Researcher: How does a nanobody cover a surface where arginines and glutamates lie among exposed hydrophobic side chains? That is the problem at this site on a bacterial polyketide cyclase.

The target is: MSSEDTRRVVQGFLDEVRSGRDPDAAGRYLAASVAAHQLESENPRTLTRSPANYAEHVREFQRLFGDFTLRVDELLVDGDRAYARWTQFGRHLAEMDGYPPSGAPVALIDSACYRVENGKIVEYWIQADRMGLAPQLRAR

The starting nanobody is: EVQLVESGGGLVQPGRSLTLSCAASGFPFSVYEMGWYRQAPGKQRELVAAIQGSNTAYADSVKGRFTISRDNAKNSIYLQMNSLRPEDTALYYCAAHMDGGPFLYWGQGTQVTVSS

Computed backbone of the complex, before any changes:
């Protein structure tokens, strides 16, 4: 897998699917079964994602944060791997961590490493800035 | 409002069984990974079992003894705990998680104590 091919797949996925623009396009970028590693040092674990399951996941972000925007801050590619970091800008529109919706702007920073095989994402390692989001939910 | 309410904990003798239940509300239950976590005094909270769709995962220390299950119609998960050991003594938490986001919702926990 060339770095150009890997970049095209991961950039397309972030721009079209994770962005909320077209969650139903997930099958264009994700394999039928994707290993999704949650990088939480206190409770690391792996989820299995499908394109349909991922689309539902993005729609849940839309329920929580509304019509959010997603800015890719970094995309580094080497062979079949890509590291991406992005910032999501939305609003606090549903109960989160026990706090009722405030309507306030919130920003969420995530990063992930993606592995691409045969033109599809087959595996990723995701981290979210949970400490940065939490005060924003309280502050209103 | 999100609620996760655990039940079924108690004091039992080694070798016996317990079933824990967790009733969830306030979120799209079927979209979230659900799990059981436990914390013994002086230890970090650890994953016991997780379920997403039909996929399950277990901590090595409980494989073959514990079984997680899910009933989407009742918005509930269960943990069948067989062949209980003193080292299973802990506060057991129900949790809901969605990857790529900060949302890990916790119940208040139910105590399981295994002693002779």

Modeller: Every structure and outcome here comes from a model's assessment of each variant's interface, not from measurement. Numbering runs sequentially along each chain, without an antibody scheme. Each variant is compared with the incumbent, the best design so far.

Researcher: In the binder's CDR3, D99 forms a salt bridge with target R49, hydrogen-bonds to target Q38, Y124 and, through its backbone, H57, and touches target L47. What does D99I do?

Modeller: It is computed to be strongly unfavorable. The pose is too uncertain to assign contacts, but isoleucine probably leaves those polar partners unsatisfied.

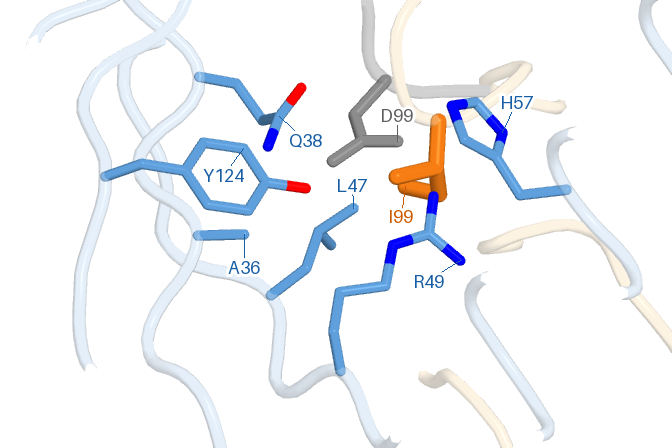
D99I laid onto the earlier pose near target Q38, R49 and Y124, with the old side chain gray, the new one orange and target residues blue. Each close-up shows one of several predicted models, with close polar atoms joined by dashes; the text goes by what most predictions agree on, which may be fewer bonds.

Researcher: And D99L, replacing the same aspartate?

Modeller: Leucine is computed to be unfavorable, again without a reliable pose. It likewise has no charge to offer target R49.

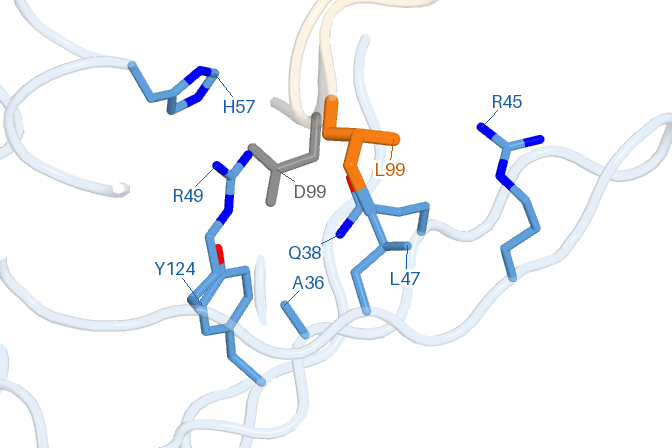
D99L near target Q38, L47, R49 and Y124.

Researcher: Q52 in CDR2 rests against target L47. What about Q52D?

Modeller: That mutation is computed to be strongly favorable, and the variant becomes the incumbent. D52 keeps the leucine contact and adds a salt bridge to target R49, while binder V31 gains a backbone hydrogen bond to target H57. A second carboxylate beside the arginine plausibly explains the gain.

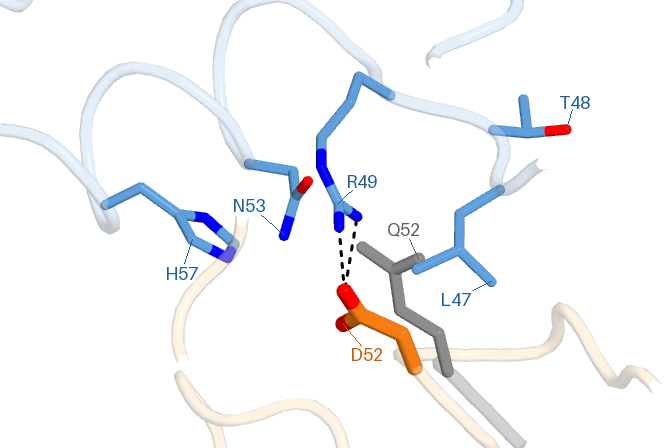
Q52D beside target L47, R49 and H57.

Researcher: With D52 in place, binder D99 still engages target Q38, Y124 and R49. How does D99N fare?

Modeller: The amide is computed to be strongly unfavorable. N99 touches target Q38 and R49 but makes neither the hydrogen bonds nor the salt bridge. Since the shape hardly changes, charge seems to be what matters.

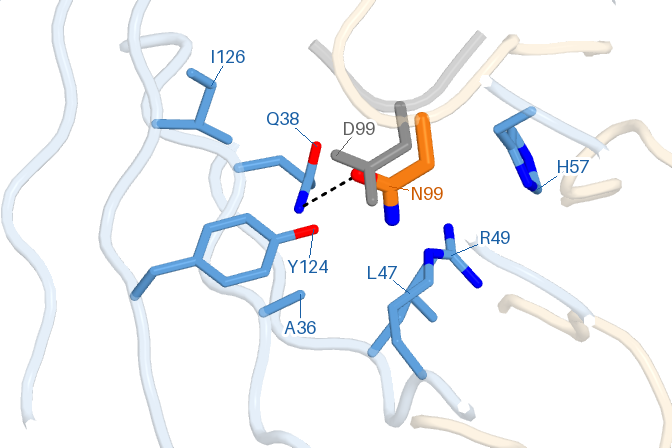
D99N among target Q38, R49 and Y124.

Researcher: P102 in CDR3 lies against target L108 and L133. What happens with P102G?

Modeller: It is computed to be about neutral, so proline stays. Glycine only grazes target E40 and R130, but binder H97 gains packing against target Q38 and R45, which may compensate.

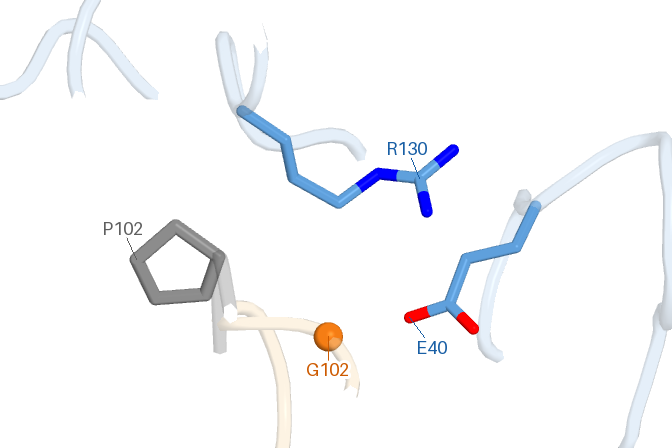
P102G near target E40 and R130, with the old binder laid onto the new pose.

Researcher: Its neighbor G101 just brushes target F61, A128 and R130. And G101Y?

Modeller: Tyrosine there is computed to be strongly unfavorable. The ring reaches target F61, L64 and F65, yet binder D99 and G100 both lose hydrogen bonds to target Q38. The bulk probably shifts the loop, costing more than the new packing returns.

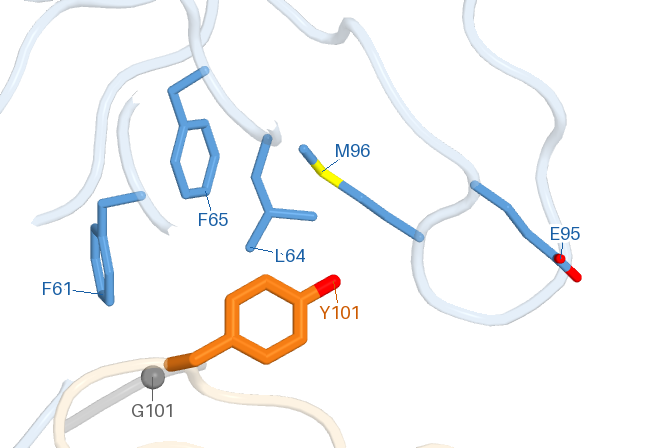
G101Y beside target F61, L64 and F65.

Researcher: Y105, at the end of CDR3, leans on target E95 and hydrogen-bonds to its backbone. What does Y105S give?

Modeller: A variant computed to be strongly unfavorable. Serine scarcely reaches target E95 and G98, so it appears too short to replace either the ring's packing or its distant hydroxyl.

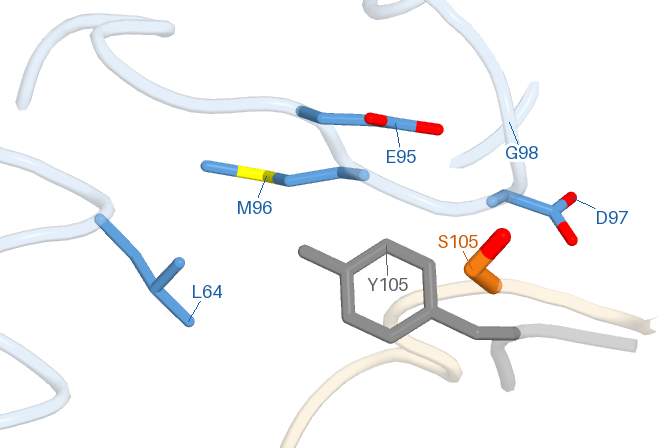
Y105S near target E95, M96, D97 and G98.

Researcher: In CDR1, E33 pairs with target R45 in a salt bridge and touches target L47. What about E33Y?

Modeller: The swap is computed to be roughly neutral and is not carried forward. Y33 keeps only the leucine contact. Binder D52 also trades its salt bridge for a hydrogen bond to the backbone of target T48, so rearranged contacts may offset the losses.

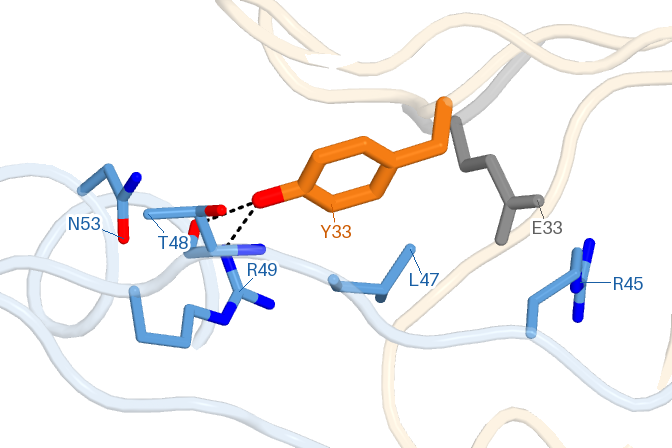
E33Y near target R45, L47 and T48.

Researcher: Binder D52 touches target L47 and pairs with target R49. How does D52L compare?

Modeller: It is computed to be unfavorable. Leucine still meets target L47 but cannot form the salt bridge, the likely cost. Binder N55 also loses a hydrogen bond to target T48.

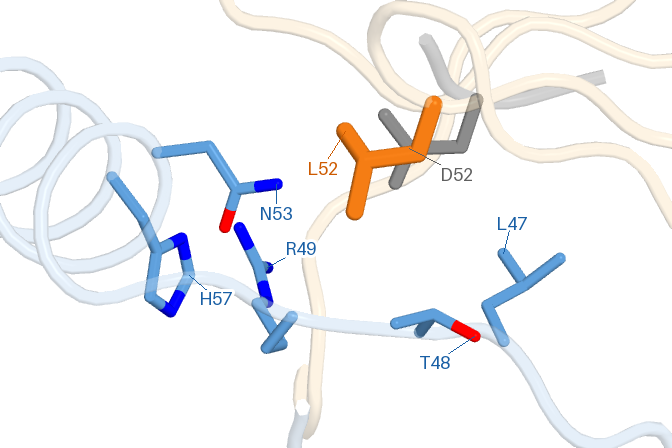
D52L beside target L47, T48 and R49.

Researcher: Y32 in CDR1 lies against target E60 and hydrogen-bonds to it. What of Y32Q?

Modeller: Glutamine is computed to be strongly unfavorable, and there is no trustworthy pose to inspect. It can donate a hydrogen bond, but perhaps lacks tyrosine's reach and rigidity.

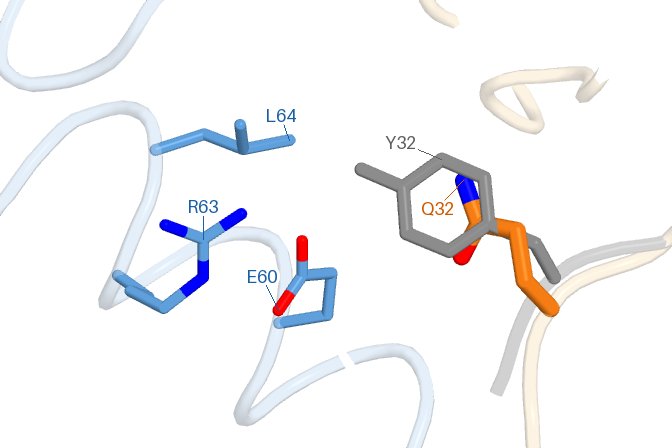
Y32Q laid onto the earlier pose near target E60, R63 and L64.

Researcher: F103 in CDR3 sits among target L64, M96 and L133. What does F103N do?

Modeller: This mutation is computed to be strongly unfavorable. N103 hydrogen-bonds to target R130, and its backbone to that of target D97, but it leaves the hydrophobic patch. The polar contacts apparently cannot repay the lost burial of nonpolar surface.

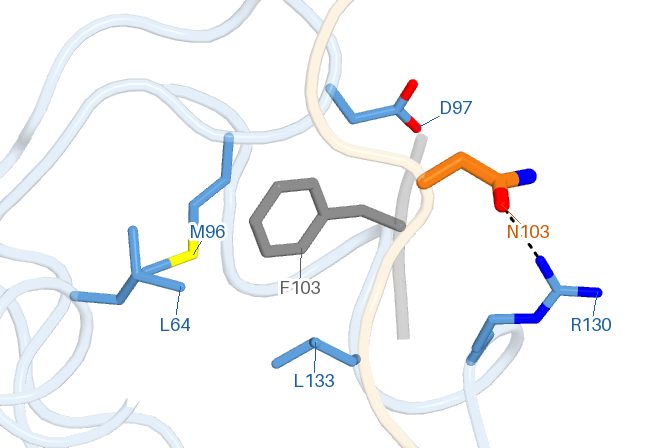
F103N among target L64, M96, D97, R130 and L133.

Researcher: M98 in CDR3 contacts H57, E60 and F61 on a target helix. And M98L?

Modeller: Leucine is computed to be favorable and joins D52 in the incumbent. It touches target H57 and E60 but no longer F61, so the contacts do not explain the gain. A less flexible side chain may cost less to hold in place.

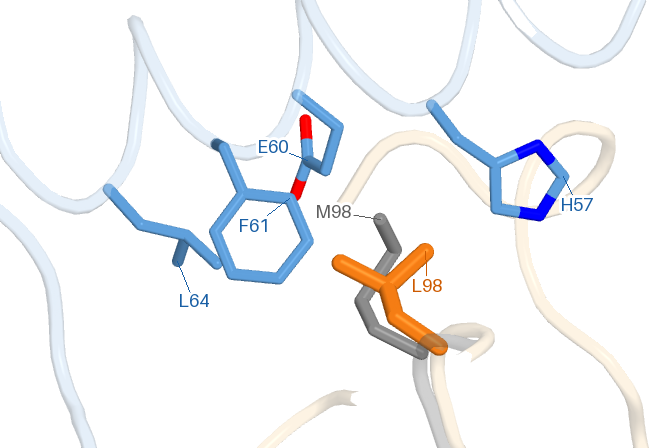
M98L against target H57, E60 and F61.

Researcher: In this incumbent, D52 still meets target L47 and R49. What about D52S?

Modeller: It is computed to be strongly unfavorable. Serine retains the leucine contact without the salt bridge, and binder D99 loses its hydrogen bonds to target Q38 and Y124. The aspartate at 52 may help organize that wider network.

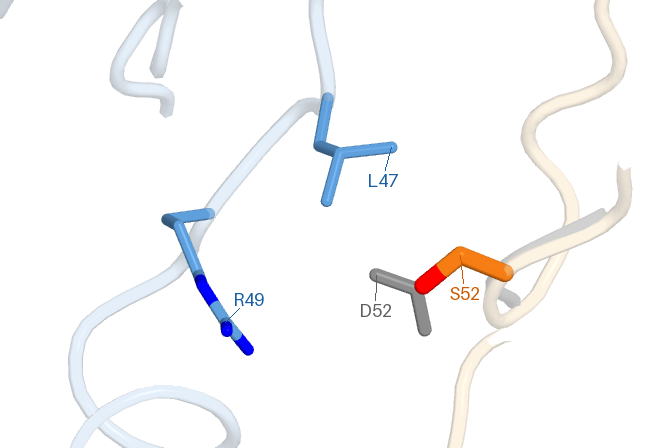
D52S beside target L47 and R49.

Researcher: What if D99G removes the side chain that bonds to target Q38, Y124 and R49?

Modeller: Removing it is computed to be unfavorable. Glycine makes only a backbone hydrogen bond to target H57, presumably too little to replace the carboxylate.

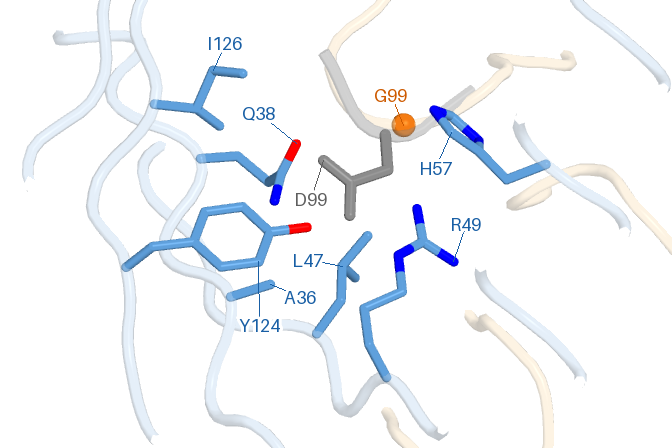
D99G near target Q38, R49, H57 and Y124.

Researcher: Binder Y32 has both packing and a hydrogen bond with target E60. How does Y32F fare?

Modeller: Phenylalanine is computed to be strongly unfavorable. The ring still rests on the glutamate, but the hydrogen bond is gone. Together with Y32Q, this suggests that the position needs a donor placed where tyrosine holds it.

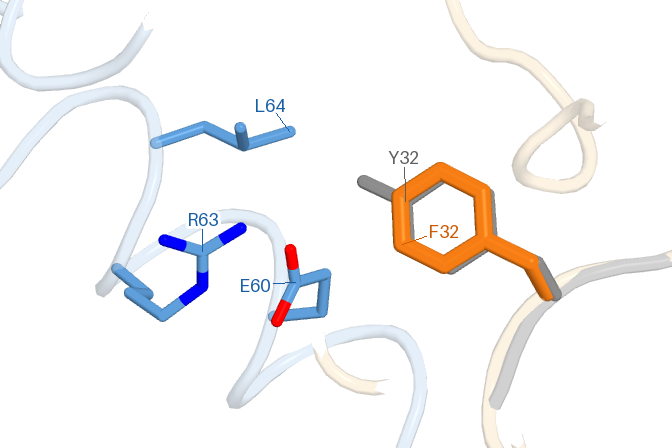
Y32F near target E60, R63 and L64.

Researcher: Binder L98 touches target H57 and E60. What happens with L98N?

Modeller: That variant is computed to be strongly unfavorable, although N98 hydrogen-bonds to target H57 and still touches E60. The binder's framework L47 also loses its hold on target N43. Stripping water from an amide may cost more here than the new bond returns.

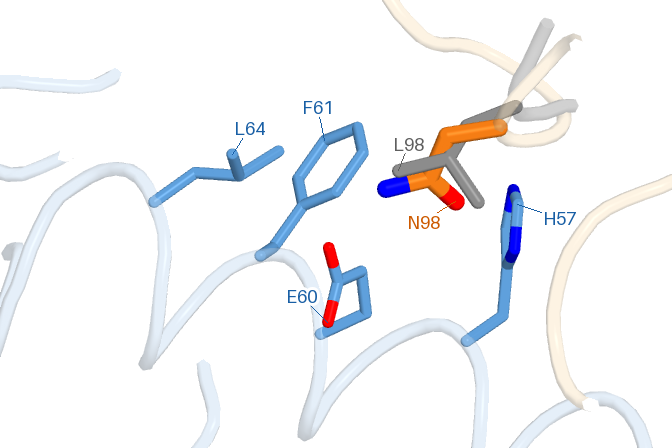
L98N against target H57, E60 and F61.

Researcher: And D99S, at the aspartate linked to target Q38, Y124 and R49?

Modeller: Serine is computed to be strongly unfavorable. It touches target Q38 and bonds to target H57 through its backbone. Like every replacement at this position it lacks the negative charge, the likely common cause, though the contacts do not explain why the penalties differ.

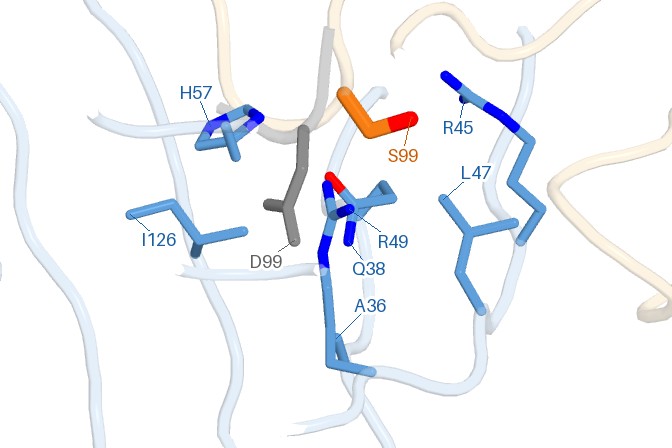
D99S near target Q38, R49 and H57.

Researcher: Binder E33 lies against target R45 and L47, with a salt bridge to the arginine. What does E33M do?

Modeller: It is computed to be strongly unfavorable. Methionine keeps both packing contacts and loses the salt bridge, while binder V31 and L98 lose touch with target H57. Tyrosine is tolerated here in the earlier incumbent, so lost charge alone is an incomplete explanation; the disturbance at the helix may contribute.

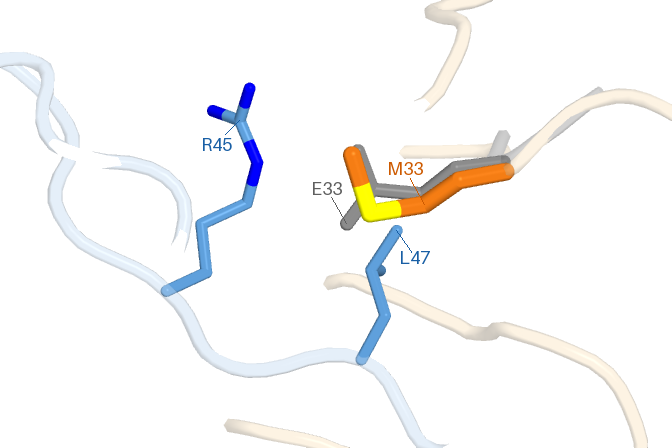
E33M beside target R45 and L47.

Researcher: Which design is best overall?

Modeller: The one carrying Q52D and M98L. It is computed to be strongly favorable relative to the start, and its interface is predicted with confidence.

Its sequence is: EVQLVESGGGLVQPGRSLTLSCAASGFPFSVYEMGWYRQAPGKQRELVAAIDGSNTAYADSVKGRFTISRDNAKNSIYLQMNSLRPEDTALYYCAAHLDGGPFLYWGQGTQVTVSS

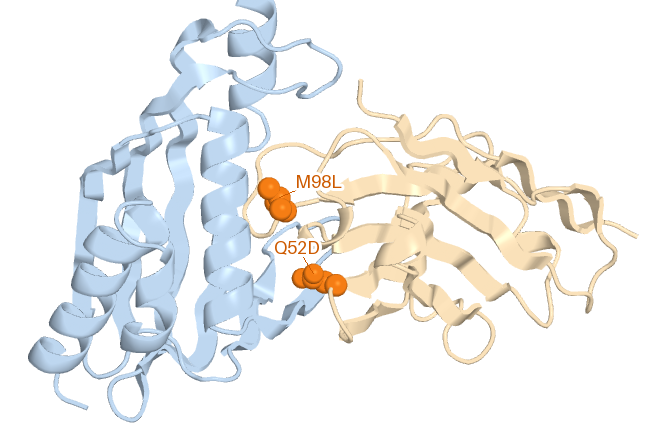
The whole final complex, with the target pale blue, the binder pale orange and the Q52D and M98L side chains as orange spheres.

Researcher: What does this target want from a binder?

Modeller: The predictions favor aspartates at binder positions 52 and 99, both paired with target R49, with D99 also bonding to target Q38 and Y124. They favor tyrosines at binder 32 and 105, reaching target E60 and the backbone of target E95. Nonpolar side chains suit two other binder positions: leucine at 98 against the helix, and phenylalanine at 103 on target L64, M96 and L133.

There is some latitude at binder 102, which accepts glycine, and at 33, which accepts tyrosine but not methionine. The predictions argue against neutralizing either aspartate, dropping the hydroxyl of binder Y32, putting a bulky ring at binder 101, or exchanging hydrophobic packing for an amide, even when that adds hydrogen bonds.